Target, an aldoketomutase from a Rhodospirillaceae bacterium: MADGNGGMRIRHTMIRVSDLRRSIEFYTQLLGMDLMRTRENEARGERVAYVGYGNEYSNHALELVEMMVPPDEYVHGNTYGHVALLVPSVEEMSAELKKAGVEFVLEPHSPRPDNPNLIAFIRDPDGYEVELTERG

Starting binder, a 69-residue minibinder: NLSSMSDEELFDAIVKVAEKIYKKEGLLAYARFMDAVENAIEELGNDEEKYEAYYKATDEMSKRIKASR

This is the structural model for those sequences.
Amino acid sequence: MADGNGGMRIRHTMIRVSDLRRSIEFYTQLLGMDLMRTRENEARGERVAYVGYGNEYSNHALELVEMMVPPDEYVHGNTYGHVALLVPSVEEMSAELKKAGVEFVLEPHSPRPDNPNLIAFIRDPDGYEVELTERG
Amino acid sequence: NLSSMSDEELFDAIVKVAEKIYKKEGLLAYARFMDAVENAIEELGNDEEKYEAYYKATDEMSKRIKASR
């Protein structure tokens, strides 16, 4: 039984993280994601976790990858932007994230004068930007 | 024995074992167990009904884990 796009969807977006447990805590405890599964890939030297909202069959996951032999630092470059999360209330979630000490790149604000919905930008533990969005 | 289980048996078995692992060993051990189950289903030829049981078990465990916090 096919849905409207033949079952095609974006399944994972992968990012490398310096401390897998710390990133799992950030995405699950502070951003409310589920930890779907985790594994070690010895052939690639990676520890992997999948986090997201809902189950992996029908929902997008962030693939968090920690290298077993890490570099001295990760270089993010200037090309990757961010992922955006739809949340019930940007204002309420931002208040909780501030209490938890999360860094804000841009505080909650309306991106346009005629749009009542707020956006905000935060950084995850490795400095990756995450956009918070809401639907009014 | 995954190949001989009904979907209902598989769901029940996954939730029972996963909850026990979560309570005794925590979230990371639970997540490792769920990966092992997913891989075992894949090795049996990607039976869609078994994947549905697995994903339903994932949803049930998400509910239980969040309730325990």

The site on the target spans a helical stretch (Arg21, Ile24, Thr28, Gln29), a strand from Asp34 to Thr38, and loop residues including Arg11, Gly32, Met33 and Gly54 to Tyr57. All structures here are predicted, and all outcomes are computed from them rather than measured. Each trial substitutes binder residues in the incumbent, the best design so far, which is initially the starting binder.

## Trial 1

Q: After Ala31Glu + Arg32Tyr + Met34Leu, how well is this binder predicted to bind?

A: Probably less well than before. All three substitutions sit in helix 2 and together make its surface more negative. Neither design docks in a reliable position, so contacts cannot explain the decline. The starting binder stays.

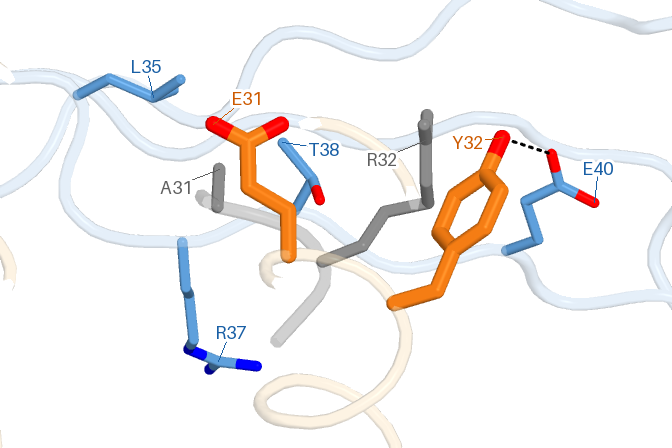
Ala31Glu + Arg32Tyr near target Leu35, Arg37 and Thr38, with old side chains gray, new ones orange and target residues blue. Only one of the repeated predictions is pictured each time, with dashes for its possible hydrogen bonds; some don't hold up in repeat predictions, and the text doesn't count them.

## Trial 2

Q: In predicted binding, is Leu28Trp + Asp35Ala + Tyr55Met an improvement or a regression?

A: Neither; it performs on par. Helix 2 gains a large ring and loses an acid, while helix 3 loses a ring. The binder's placement remains uncertain, and nothing is carried forward.

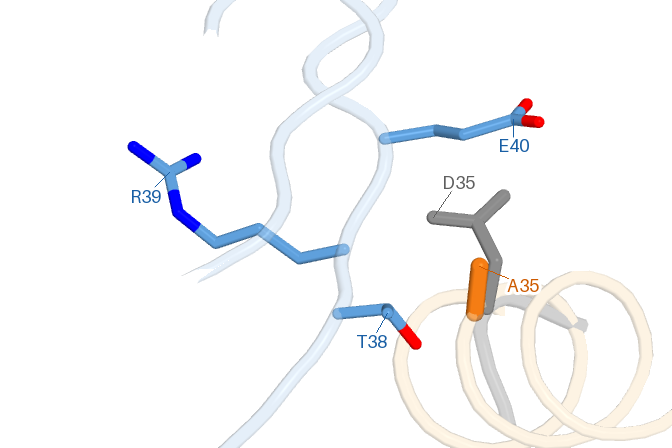
Asp35Ala near target Thr38, Arg39 and Glu40, with the old binder laid onto the new pose.

## Trial 3

Q: Does Leu27Phe + Tyr55Ala + Lys66Asn reduce the binder's predicted affinity?

A: Yes, it seems to decrease. Position 27 in helix 2 grows bulkier, and helix 3 gives up an aromatic ring and a positive charge. Without a trustworthy pose, the cause is unclear. The starting binder remains the incumbent.

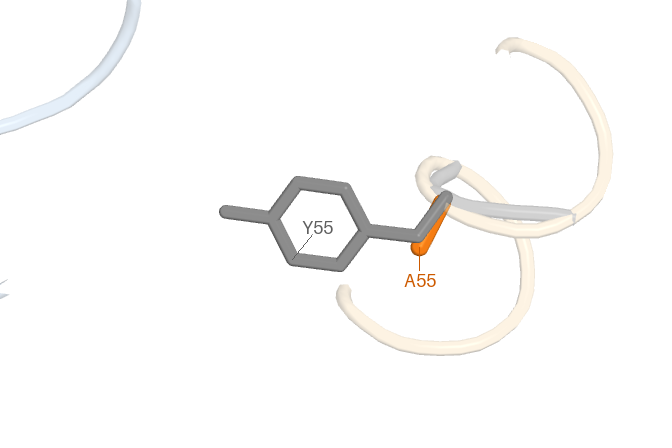
Tyr55Ala, with the old binder laid onto the new pose and no target residue close enough to draw.

## Trial 4

Q: Could Asp35Glu + Asp59His cost the binder some of its modelled grip?

A: Yes, the predicted grip loosens. One acid lengthens in helix 2 and another disappears from helix 3, but the docking is again too uncertain to supply a reason. Both substitutions are dropped.

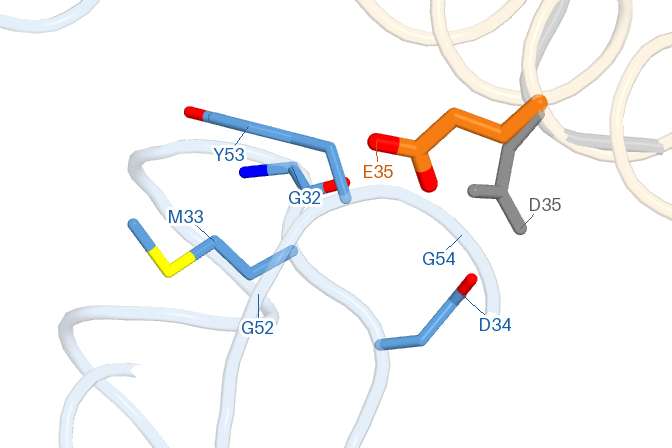
Asp35Glu near target Gly32, Met33 and Asp34, with the old binder laid onto the new pose.

## Trial 5

Q: Is the interaction likely to be reinforced by Leu28Met + Thr58Gln?

A: Yes, it is predicted to be greatly reinforced, and a well-defined pose emerges. Met28 in helix 2 rests against target Ile24. Gln58 in helix 3 lies against target Asn55 and Glu56, hydrogen bonding to Glu56, including its backbone. Glutamine's longer reach plausibly gives it access to this loop that threonine lacks, though the trial does not separate the two substitutions. This variant becomes the incumbent.

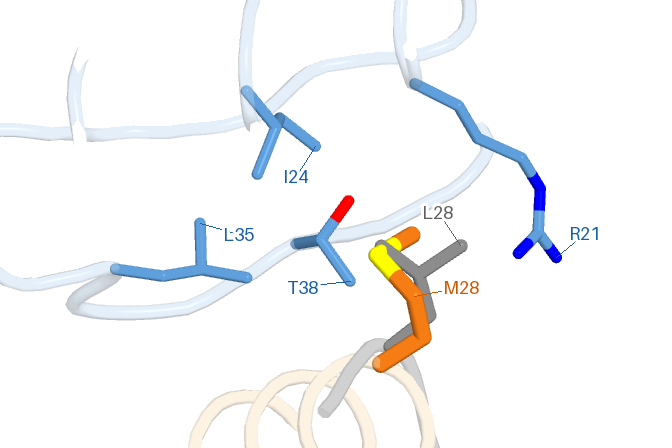
Leu28Met beside target Arg21, Ile24, Leu35 and Thr38.

## Trial 6

Q: Rank Asp35His + Glu38Asp + Tyr55Lys against the incumbent: which is predicted to bind more strongly?

A: The incumbent, by a wide margin, so it stays. Its Asp35 and Glu38 both form salt bridges with target Arg37, and its Tyr55 lies along target Asn55, Glu56 and Tyr57. The variant has no dependable pose. Losing the ring's broad surface or disturbing the charge pairs could each contribute.

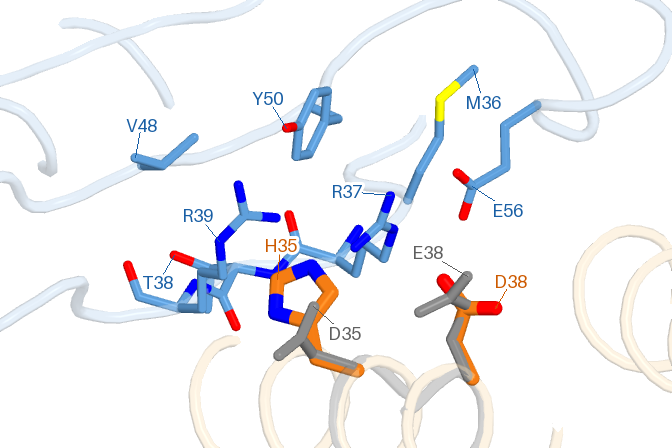
Asp35His + Glu38Asp near target Arg37, Thr38 and Arg39, with the variant laid onto the earlier pose.

## Trial 7

Q: After Ala31Gly + Arg32Glu + Glu38Ala, how well is this binder predicted to bind?

A: Probably better than before, and all three are kept. Gly31 gives up alanine's packing against target Leu35, Arg37 and Thr38 but retains the backbone-to-backbone hydrogen bond with Thr38. Arg32 leaned on that same threonine, whereas Glu32 hydrogen bonds to it through its own backbone. Ala38 only grazes target Arg37, so the former salt bridge appears dispensable. Less bulk may let helix 2 settle against the strand.

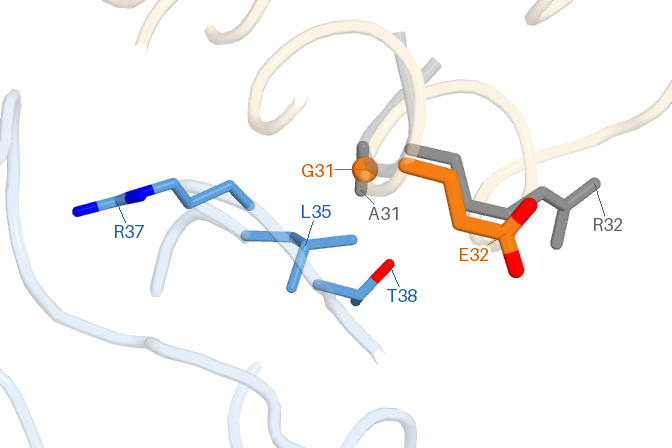
Ala31Gly + Arg32Glu beside target Leu35, Arg37 and Thr38.

## Trial 8

Q: In predicted binding, is Met34Tyr + Gln58Arg + Asp59Ala an improvement or a regression?

A: A large regression, with no credible pose left. In the incumbent, Gln58 hydrogen bonds to the backbones of target Met36 and Glu56, and Asp59 bonds to target Asn55. Arginine cannot accept hydrogen bonds as glutamine does, and alanine's side chain makes none, so this network probably breaks. Tyrosine may also crowd position 34, where methionine just brushes target Met36 and Arg37. The incumbent stands.

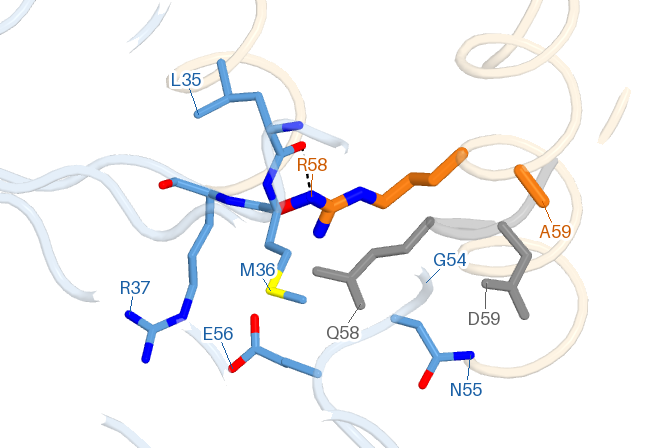
Gln58Arg + Asp59Ala near target Met36, Asn55 and Glu56.

## Trial 9

Q: Does Met28Glu + Glu32Arg + Asp35Asn reduce the binder's predicted affinity?

A: No, it seems steady. Glu28 loses methionine's contact with target Ile24 but forms a salt bridge with target Arg21. Asn35 replaces the salt bridge to target Arg37 with a hydrogen bond, and Arg32 keeps the backbone bond to target Thr38. Gains and losses may cancel, and the incumbent is unchanged.

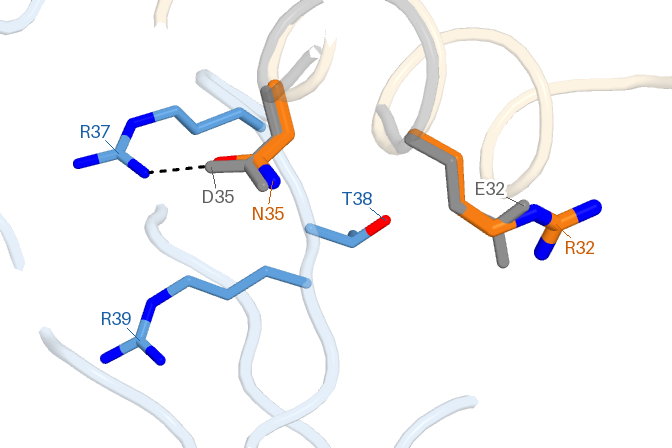
Asp35Asn + Glu32Arg beside target Arg37, Thr38 and Arg39.

## Trial 10

Q: Could Asp35Gly + Glu52Met + Lys66Arg cost the binder some of its modelled grip?

A: No, the predicted grip tightens. Gly35 surrenders the salt bridge with target Arg37 and most of its packing. However, Met52 reaches target Tyr57, where glutamate had no lasting contact, and methionine suits an aromatic neighbor. Arg66 keeps lysine's salt bridge with target Asp34, though not its bond to the Gly32 backbone.

Elsewhere, binder Met34 settles against target Arg37 and binder Arg69 gains a hydrogen bond to the backbone of target Met33. No single substitution can take the credit, and all three are carried forward.

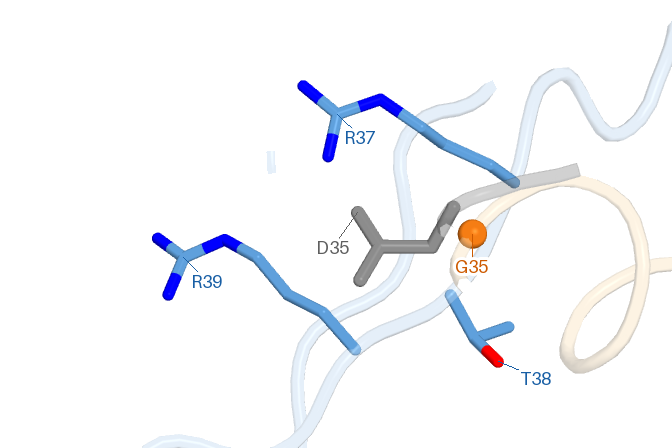
Asp35Gly beside target Arg37, Thr38 and Arg39.

## Trial 11

Q: Is the interaction likely to be reinforced by Glu32His + Tyr55Met?

A: No, it is predicted to be badly undermined, and the pose shifts. His32 still bonds through its backbone to target Thr38, and Met55 still meets target Asn55, Glu56 and Tyr57, so the contacts do not explain the loss. Tyrosine's rigid ring may seat the binder better than a flexible chain does. Neither substitution is kept.

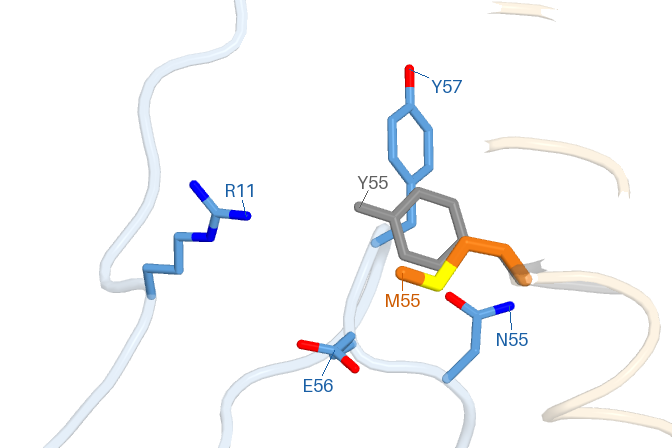
Tyr55Met near target Arg11, Asn55, Glu56 and Tyr57.

## Trial 12

Q: Rank Met28Ala + Gln58Asp + Arg69Lys against the incumbent: which is predicted to bind more strongly?

A: The incumbent, by far, and it is retained. Ala28 loses target Ile24 and scarcely reaches Arg21. Asp58 touches target Asn55 but forms none of glutamine's hydrogen bonds, plausibly because it is shorter, lacks a donor and is repelled by target Glu56. Terminal Lys69 holds the backbone of target Thr28 but no longer that of Met33. Binder Met34 also loses its packing against target Arg37.

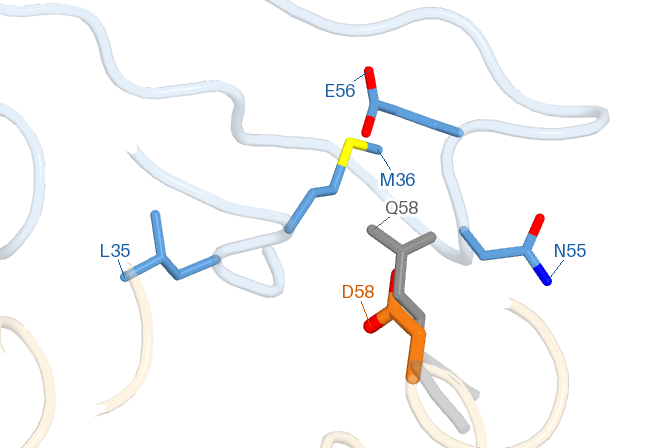
Gln58Asp near target Met36, Asn55 and Glu56.

## Trial 13

Q: After Leu27Met + Ala38Lys + Glu48Asp, how well is this binder predicted to bind?

A: Probably less well than before. Leu27 sits against target Thr28 and Leu35, while Met27 keeps only Leu35. Lys38 gains a salt bridge with target Glu56 but brings positive charge close to target Arg11 and Arg37, which may outweigh it. Position 48 has no stable target contact in either form. The incumbent stays.

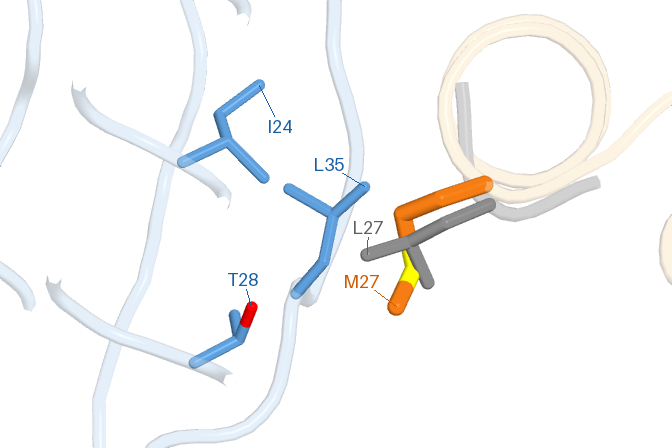
Leu27Met beside target Ile24, Thr28 and Leu35.

## Trial 14

Q: In predicted binding, is Met28Leu + Asn39Asp an improvement or a regression?

A: Neither; it performs on par. Leucine covers target Arg21 and Ile24 as methionine does, and position 39 makes no lasting contact. Since leucine is the starting residue, this suggests that Thr58Gln supplied most of the predicted gain in trial 5. The incumbent keeps its place.

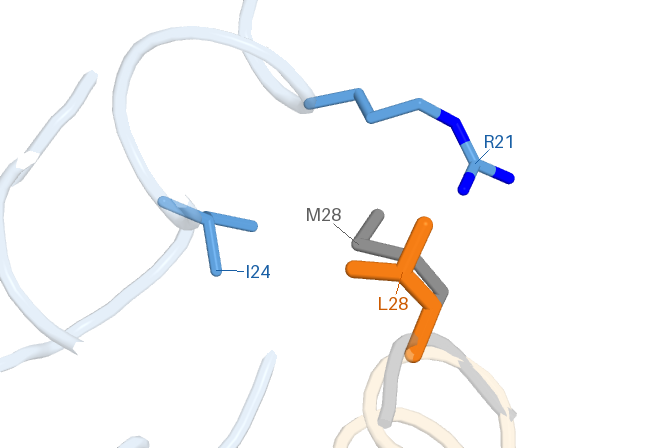
Met28Leu beside target Arg21 and Ile24.

## Trial 15

Q: Does Tyr54Gly + Arg66Lys reduce the binder's predicted affinity?

A: Yes, it seems to decrease. Lys66 preserves the salt bridge with target Asp34 and regains the bond to the Gly32 backbone. Gly54 loses tyrosine's light touch on target Met36, Arg37 and Glu56, while binder Gln58 trades packing against Glu56 for Met36. Glycine may loosen helix 3, though its effect is not isolated. The variant is set aside.

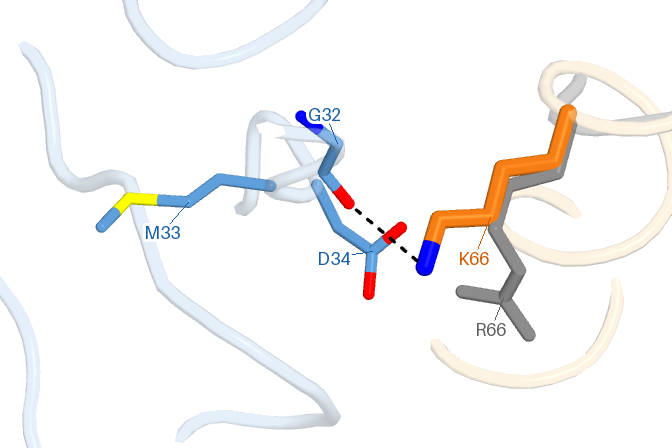
Arg66Lys beside target Gly32, Met33 and Asp34.

## Trial 16

Q: Could Glu32Lys + Ser62Ala + Arg66Gln cost the binder some of its modelled grip?

A: Yes, the predicted grip loosens sharply, and the pose becomes unreliable. In the incumbent, Ser62 rests against target Asp34 and Arg66 pairs with its charge. Neutral glutamine cannot form that salt bridge, a plausible cause. The charge reversal at position 32 is a weaker suspect, since the arginine variant in trial 9 held level. The incumbent remains.

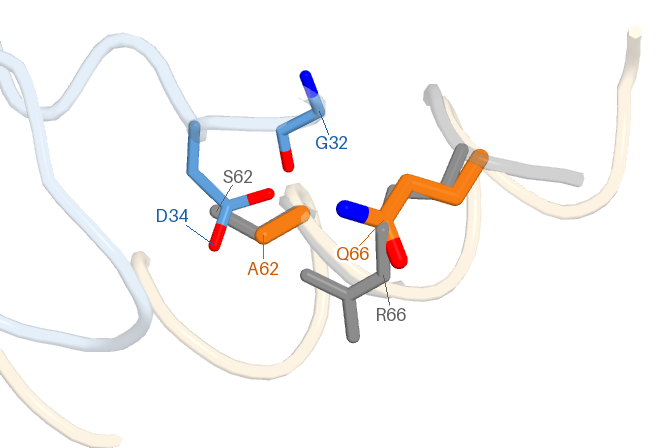
Arg66Gln + Ser62Ala near target Gly32 and Asp34, with the variant laid onto the earlier pose.

## Trial 17

Q: Is the interaction likely to be reinforced by Ser3Ala + Lys20Arg?

A: No, it is predicted to be left as is. Position 3 lies in the opening loop and position 20 in helix 1, and neither engages the target consistently before or after. Neither substitution is adopted.

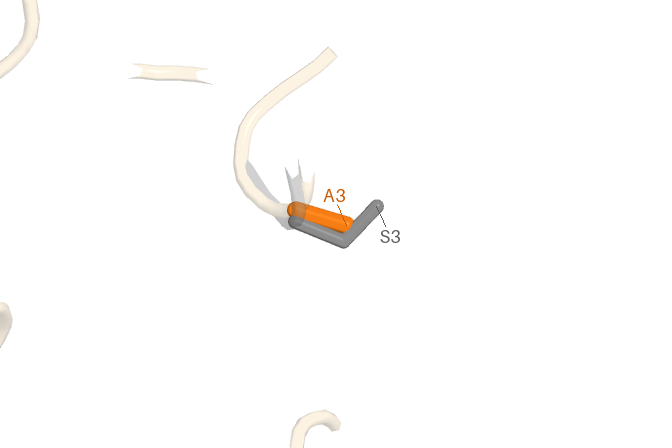
Ser3Ala, with no target residue close enough to draw.

## What the target wants

The best design comes from trial 10 and is predicted to bind far better than the start, with a confidently modelled interface. It carries Leu28Met + Ala31Gly + Arg32Glu + Asp35Gly + Glu38Ala + Glu52Met + Thr58Gln + Lys66Arg.

Final sequence: NLSSMSDEELFDAIVKVAEKIYKKEGLMAYGEFMGAVANAIEELGNDEEKYMAYYKAQDEMSKRIRASR

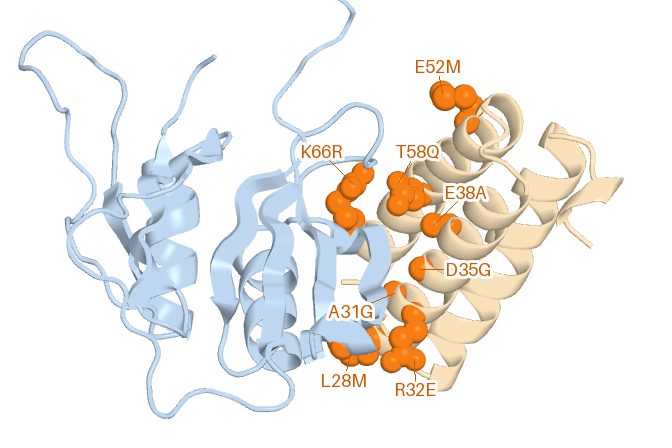
The final complex, with the target pale blue, the binder pale orange and side chains that differ from the start as orange spheres.

On binder helix 3, the predictions favor Gln58 and Asp59 to hydrogen bond with the target's Asn55–Glu56 loop, aromatic Tyr55 along that loop, and nonpolar Met52 against target Tyr57. Further along, they favor Ser62 and a positive residue at 66 facing target Asp34, with terminal Arg69 bonding to the backbones of target Thr28 and Met33.

On helix 2, they favor Leu27 against target Thr28 and Leu35, methionine or leucine at 28 over target Arg21 and Ile24, and Met34 against target Arg37. Small residues at 31, 35 and 38 suit the strand, where binder positions 31 and 32 hold target Thr38 through their backbones. Salt bridges to target Arg37 appear unnecessary.

The predictions disfavor a charged residue at 58, losing the tyrosines at 54 or 55, lysine at 38 and a neutral residue at 66. These preferences are inferences, because every trial changes several positions together.